# A nanobody against an archaeal DUF371 protein

The starting design is a 120-residue nanobody that meets its target, an archaeal DUF371 domain-containing protein, with all three CDR loops and part of its framework. Structures and outcomes here are computed, so every statement about binding is a prediction rather than a measurement.

Target: MEITIVGTGHKNINATHKTTLEITKEPYLTPTGDCIVGINIDKSMVDFSEEIREKIRSSDKIIVEIIVGDLKETIVGKGHKDLILNHPTDIVIRKSNFICPRTLIINADKSANDLNREIVERLKKGENLIFKIIIL

Starting design: QVQLQESGGGLVQAGGSLRLSCAASGRTSGIRDMAWFRQTPGKEREFVAAIDLRTGITLYADSVKGRLTISRGNAKNTVSLQMNVLKPDDTAVYYCAAHDLRDDDRGDYWGQGTQVTVSS

Backbone model:
């Protein structure tokens, strides 16, 4: 099962947050959003089917691929039974086990700070981002 | 850089109520989410409730739905947990947690915890 979300880069993307990575429907980004790596996303968790939500909640292994042109970063984490997965604008990957309404996955092996800097530089130039969620 | 202080814990009879509070101090401008977790001796810390401070959207563990309510307090970066119809199984140390959007070596912040004891 696979969900594909498309967003855009922005000149203010720093991708320096050490514990989270975020994408958002918001159309702009100020320099204080250290976790945000994509804006203007075409869908958020509110747009997930309940079948997708249940698969995420029950999965011990979820793969997120971040694709910019021919570059790809792979992030692995897990779901949790208490995730709501319906936030209207924001999607957050967390290295920790912190759960809030914006959380997609926890115990992830990478955050914004771990992204390939070449990916980050292309995002800073405004290139499109593909955020692919793969549930096994 | 962020300190969280829980208050309102104590001893209560089964079926009773308590209200926990958590206040964030220090460099709080980036705090977006706040949550409550709880822990009993010998067990892992378990999720109780969370709130997105910007939108007010809340999230609850199934075991507490309908009995516990998280809400934003009157002061900025303050949350409360109203706990009703308490059961002996709710006995735990309750921890406040917060997530900051800014670059931070810690990631998430945790309070010291407040003991809630529910006697039969």
């Amino acid at each position: 099962m696979e969900i594909t979300i498309v967003g855009t880069g922005h000149k203010n993307i720093n991708a320096t947050h050490k514990t989270t990575l975020e994408i958002t429907k918001e159309p702009y980004l100020t320099p204080t959003g250290d976790c945000i790596v994509g804006i203007n996303i075409d869908k958020s968790m509110v747009d997930f089917s309940e079948e997708i939500r249940e698969k995420i909640r029950s999965s011990d292994k979820i793969i997120v691929e971040i694709i910019v042109g021919d570059l790809k970063e792979t992030i692995v984490g897990k779901g949790h039974k208490d995730l709501i997965l319906n936030h209207p604008t924001d999607i957050v990957i967390r290295k920790s086990n912190f759960i809030c309404p914006r959380t997609l996955i926890i115990n992830a092996d990478k955050s914004a700070n771990d992204l390939n800097r070449e990916i980050v530089e292309r995002l800073k130039k405004g290139e499109n981002l593909i955020f692919k969620i793969i549930i096994l | 850089q962020v300190q969280l202080q829980e208050s309102g814990g104590g001893l209560v009879q089964a079926g009773g109520s308590l209200r926990l509070s958590c206040a964030a101090s220090g460099r709080t401008s980036g705090i977006r989410d706040m949550a409550w977790f709880r822990q009993t001796p010998g067990k892992e810390r378990e999720f109780v409730a969370a709130i997105d401070l910007r939108t007010g959207i809340t999230l609850y563990a199934d075991s507490v739905k309908g009995r516990l309510t998280i809400s934003r307090g009157n002061a900025k970066n303050t949350v409360s947990l109203q706990m009703n119809v308490l059961k002996p199984d709710d006995t735990a140390v309750y921890y406040c947690a917060a997530h900051d959007l800014r670059d931070d070596d810690r990631g998430d912040y945790w309070g010291q915890g407040t003991q809630v004891t529910v006697s039969s």

Numbering runs sequentially along each chain, not by an antibody scheme. CDR1 pairs Arg32 with target Asp90, and Asp33 with target Arg94 and Arg102. CDR2 lies over target His87, Pro88, Cys100 and Pro101. CDR3 reaches from target Phe98 to the loops bearing His17 and Asp34. Each design is compared with the baseline, the best so far, and mutations are carried forward only if predicted binding improves.

1. The first design combines p.Leu59Phe in CDR2 with p.Asp100His in CDR3. Leu59 rests on target Ile84, Cys100 and Pro101, and Asp100 makes a backbone hydrogen bond to target His17. Predicted binding is reduced. Phe59 shifts toward target His87 and Pro88, His100 finds no lasting partner, and binder Asp52 loses its bond to His87. Either ring may be too bulky.

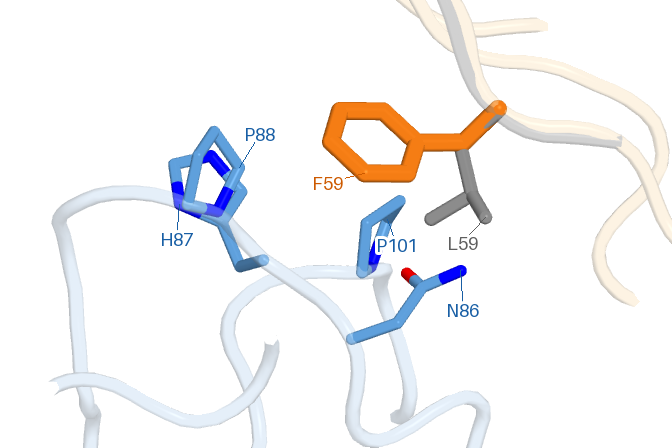
p.Leu59Phe near target His87, Pro88 and Pro101, with the old binder overlaid on the new pose (old side chain gray, new orange, target blue). Each close-up shows one of several predicted models, with close polar atoms joined by dashes; the description keeps to bonds found in a majority of the models.

2. In p.Asp33Leu and p.Asp105Ser, both residues lose their charge. Asp33 forms salt bridges with target Arg94 and Arg102, and Asp105 with target Lys18. This design is expected to be a much weaker binder. No reliable complex emerges, plausibly because these basic target residues lose their counter-charges.

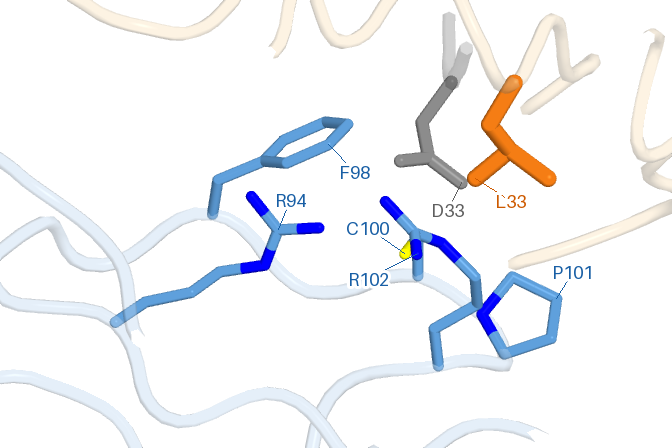
p.Asp33Leu with target Arg94, Phe98 and Arg102.

3. Next come p.Arg32Trp and p.Asp105Glu, at residues paired with target Asp90 and Lys18, respectively. Predicted binding is reduced. Glu105 preserves its salt bridge, whereas Trp32 only grazes target Arg102. The lost pairing with Asp90 is the likelier cause.

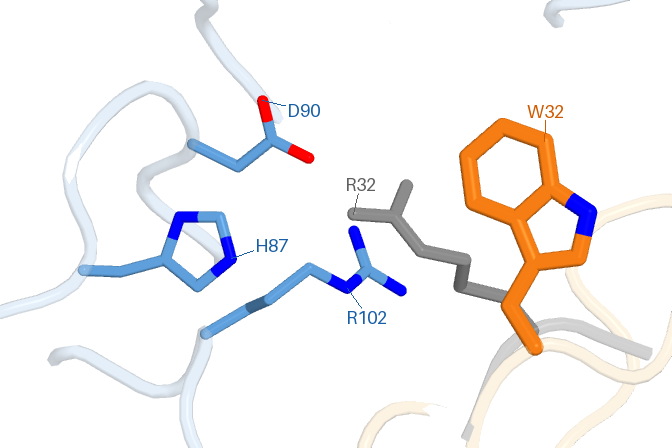
p.Arg32Trp with target His87, Asp90 and Arg102.

4. The single mutation p.Asp103Ser alters a CDR3 residue that makes a backbone hydrogen bond with target Asp34. Predicted binding is improved, and this design becomes the baseline. Ser103 keeps that bond and adds one to the backbone of target Thr16. Removing a negative charge beside Asp34 probably helps too.

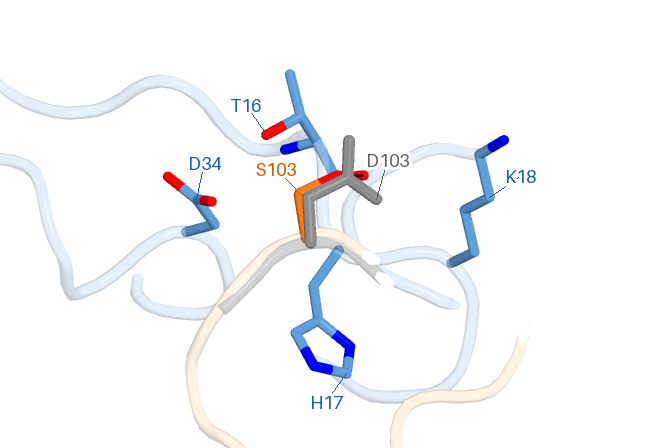
p.Asp103Ser with target Thr16, His17 and Asp34.

5. Here p.Asp52Glu accompanies p.Ser103Thr. Asp52 hydrogen-bonds to target His87, while Ser103 bridges target Thr16 and Asp34. The result is expected to be a weaker binder. Glu52 retains its bond but brings its charge near target Asp90, and Thr103 has no persistent contact. Repulsion or a poorly fitting methyl group could be responsible.

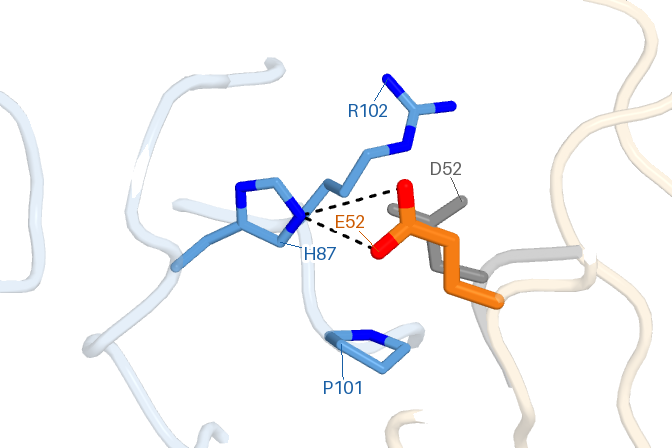
p.Asp52Glu with target His87, Pro101 and Arg102.

6. The mutation p.Asp108Phe replaces a CDR3 residue that hydrogen-bonds to target Ser96 and lies against target Phe98. Predicted binding is sharply reduced. Phe108 still touches Phe98 but cannot bond to Ser96. Aromatic packing appears a poor substitute for a carboxylate here, near the positive charge of target Arg94.

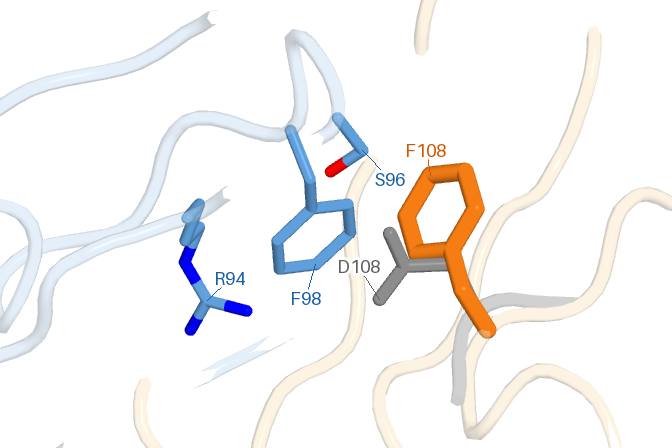
p.Asp108Phe with target Arg94, Ser96 and Phe98.

7. This design joins p.Arg102Thr to p.Asp108Tyr. The binder's Arg102 touches target Thr32 and makes a backbone hydrogen bond to target His17, while Asp108 meets target Ser96 and Phe98. A much weaker binder is expected, and its placement is uncertain. Another ring at 108 could explain this, although Thr102 may contribute.

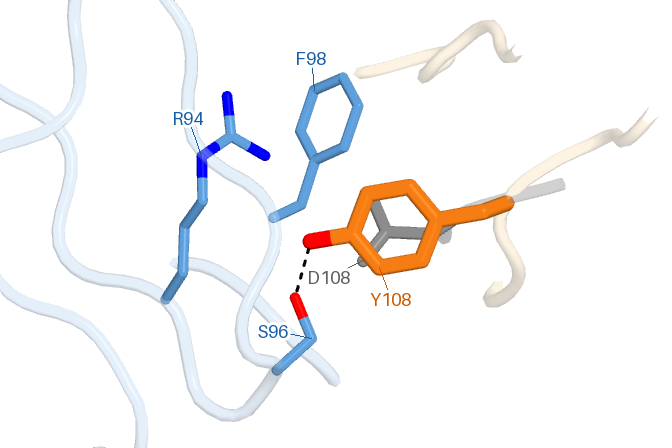
p.Asp108Tyr with target Arg94, Ser96 and Phe98.

8. Neighbouring CDR2 residues change in p.Ile57Phe and p.Thr58Met. Ile57 covers target Pro88 and Pro101, whereas Thr58 only brushes target Ile84 and Pro101. Predicted binding is reduced. Phe57 trades Pro88 for target His87, and Met58 stays peripheral. The prolines may suit a compact aliphatic partner better.

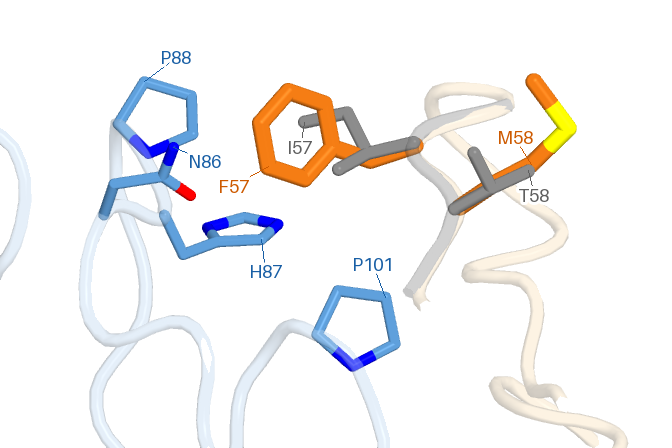
p.Ile57Phe and p.Thr58Met with target His87, Pro88 and Pro101.

9. The mutations p.Ala35Pro and p.Asp108Asn affect residues that both touch target Phe98, with Asp108 also bonding to target Ser96. Predicted binding is greatly reduced, and the model cannot place the nanobody with confidence. Proline may distort the binder's backbone, and asparagine preserves aspartate's size without its charge. The effects cannot be separated.

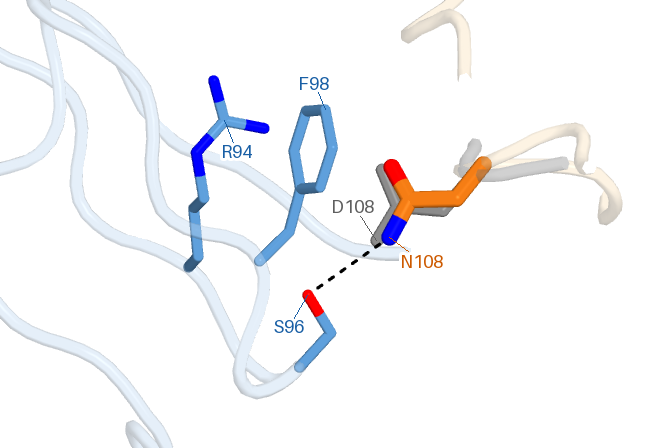
p.Ala35Pro's companion mutation, p.Asp108Asn, with target Arg94, Ser96 and Phe98.

10. At the base of CDR3, p.Ala97Val enlarges a side chain that meets target Phe98. Predicted binding is essentially unchanged, and the baseline keeps alanine. Val97 makes the same contact, which suggests some spare room but little reward for filling it.

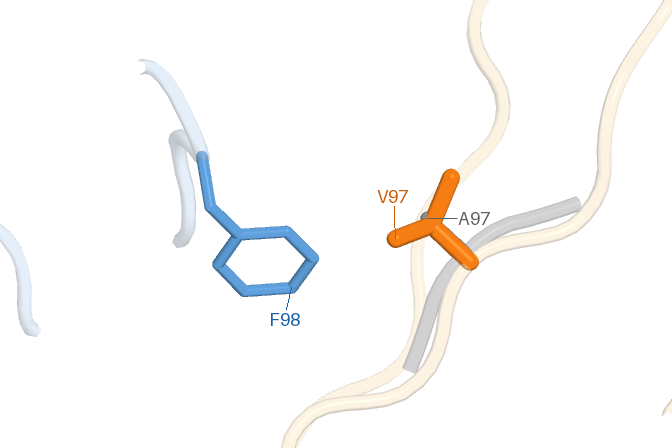
p.Ala97Val with target Phe98.

11. Lysines enter CDR3 through p.Ala98Lys and p.Arg106Lys. Ala98 has only slight contact with target Phe98, as does Arg106 with target Thr19. This design is expected to be a weaker binder. Lys98 remains marginal and Lys106 has no regular partner, but such small contact changes do not explain the result.

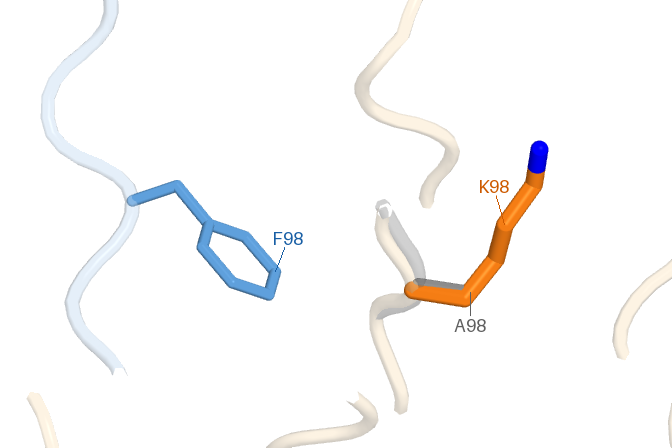
p.Ala98Lys with target Phe98.

12. The pair p.Arg32Tyr and p.Asp108Val replaces the partners of target Asp90 and Ser96, respectively. Predicted binding is strongly reduced, with no dependable binding orientation. Losing charged residues at separate parts of the interface probably compounds the cost seen in designs 3 and 6.

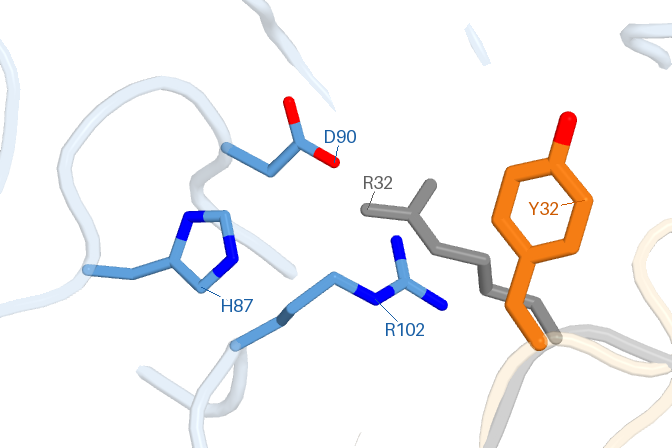
p.Arg32Tyr with target His87, Asp90 and Arg102.

13. In CDR2, p.Ala50Val is combined with p.Asp52Ser. Ala50 sits against target Cys100, and Asp52 bonds to target His87. The design is expected to be a far weaker binder, and no trustworthy structure of the complex results. Valine may crowd Cys100, or serine may be too short to reach His87.

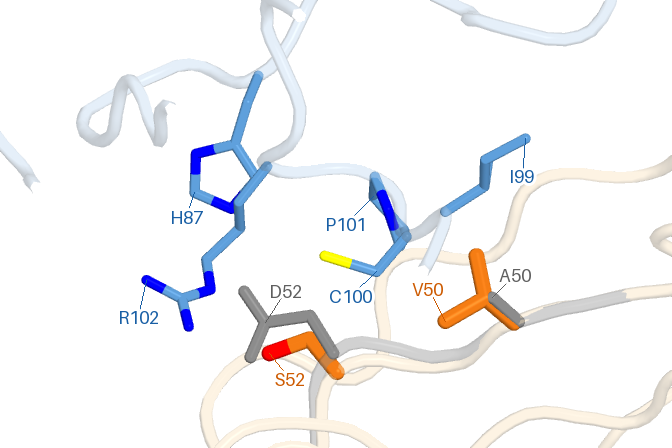
p.Ala50Val and p.Asp52Ser, overlaid on the earlier pose, with target His87, Cys100 and Pro101.

14. CDR3 receives p.His99Ser and p.Leu101Arg. His99 touches target Thr20 and Phe98 and hydrogen-bonds to target Arg94. Leu101 sits loosely near target Glu22, Asp34 and Cys35, among others. Predicted binding is greatly improved, and both mutations enter the baseline. Arg101 forms salt bridges with target Glu22 and Asp90, rests on Cys35 and bonds backbone to backbone with Asp34. Ser99 retains the Arg94 bond and Phe98 contact. Matching this acidic patch probably drives the gain, despite the nearby target Arg102, though neither mutation is tested alone.

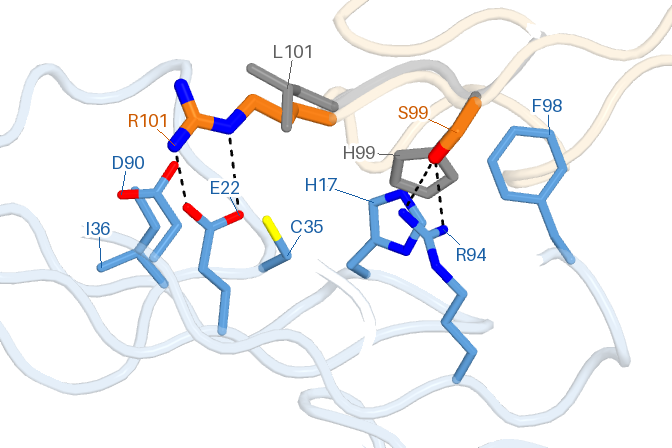
p.Leu101Arg and p.His99Ser with target Glu22, Cys35, Asp90, Arg94 and Phe98.

15. The next mutations are p.Arg54Asn and p.Ser103Val. Arg54 pairs with target Glu26, and Ser103 now hydrogen-bonds to target Asp34 through both backbone and side chain. Predicted binding is reduced. Asn54 loses regular contact, while Val103 touches target Thr16 and Asp34 but keeps only the backbone bond. Either polar loss could matter.

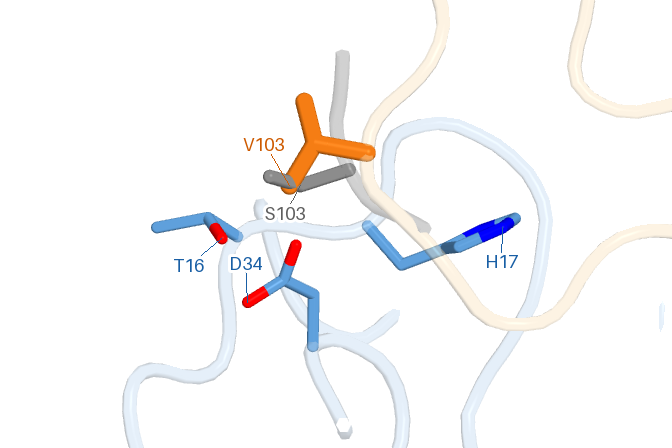
p.Ser103Val with target Thr16, His17 and Asp34.

16. This design pairs p.Asp100Ser with p.Asp108Glu. Asp100 makes its backbone bond to target His17, and Asp108 now has a salt bridge to target Arg94 alongside its Ser96 and Phe98 contacts. It is expected to be a stronger binder and becomes the baseline. Ser100 keeps the His17 bond, and Glu108 keeps Ser96 and Phe98 but not the salt bridge. Elsewhere, Arg101 gains a salt bridge to target Glu26 and contact with target Ile36, and Arg106 makes a backbone bond to target Thr19. CDR3 may settle better as a whole, but neither mutation can be credited alone.

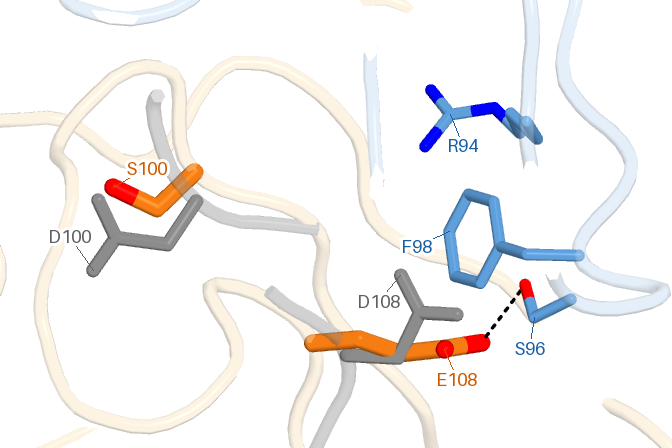
p.Asp108Glu and p.Asp100Ser with target Arg94, Ser96 and Phe98.

17. The mutations p.Arg32Lys and p.Gly107Asn alter the CDR1 partner of target Asp90 and a CDR3 glycine that skims target His17. Predicted binding is reduced. Lys32 fails to pair with Asp90. Asn107 hydrogen-bonds to target Thr19 and Glu108 gains a salt bridge to target Arg94, but Arg106 loses its Thr19 bond and Arg54 its salt bridge to target Glu26. Positive charge alone may be insufficient at 32, although replacing the flexible glycine could also be costly.

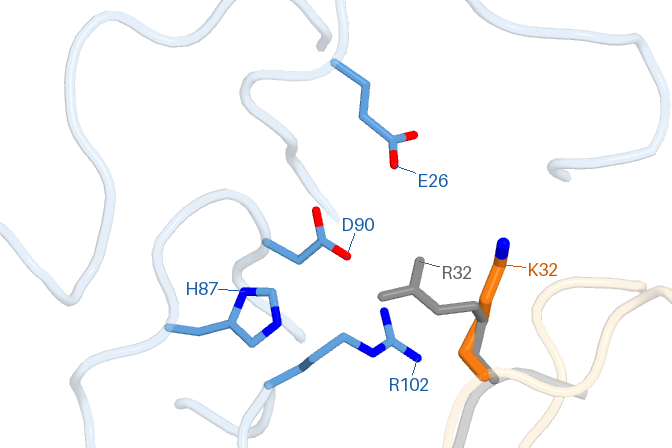
p.Arg32Lys with target Glu26, Asp90 and Arg102.

Design 16 is the best overall, carrying p.His99Ser, p.Asp100Ser, p.Leu101Arg, p.Asp103Ser and p.Asp108Glu, all in CDR3. Its interface is confidently modelled, and it is expected to be a much stronger binder than the starting design.

Final design: QVQLQESGGGLVQAGGSLRLSCAASGRTSGIRDMAWFRQTPGKEREFVAAIDLRTGITLYADSVKGRLTISRGNAKNTVSLQMNVLKPDDTAVYYCAASSRRSDDRGEYWGQGTQVTVSS

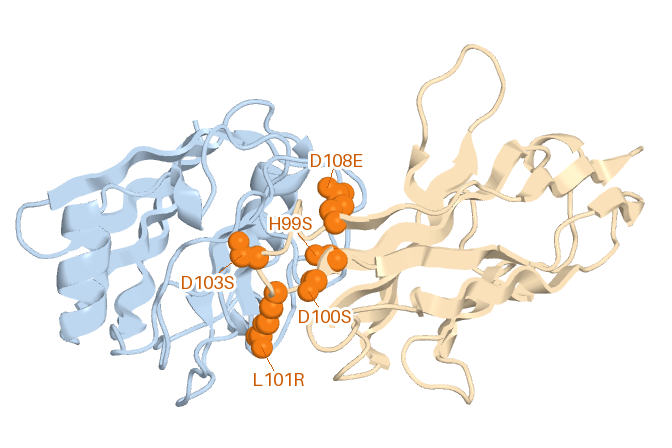
The whole final complex, with the target pale blue, the binder pale orange and side chains that differ from the start as orange spheres.

The predictions favor a binder that matches this target's charges locally. Arginines at binder positions 32, 54 and 101 serve the acidic patch of target Glu22, Glu26 and Asp90, while Asp33 answers target Arg94 and Arg102. Position 108 appears to need a carboxylate beside target Ser96, since every design with a neutral residue there fares far worse. Asp52 suits target His87.

Small serines at binder positions 99, 100 and 103 are favored, bonding to target Arg94 and the His17 and Asp34 loops. Compact aliphatic residues at 35, 50, 57, 59 and 97 cover the nonpolar surface around target Pro88, Phe98, Cys100 and Pro101. The changes to avoid are new aromatic rings at the positions tried, branching at 103 and loss of the charged pairings, though most of that evidence comes from mutations made together.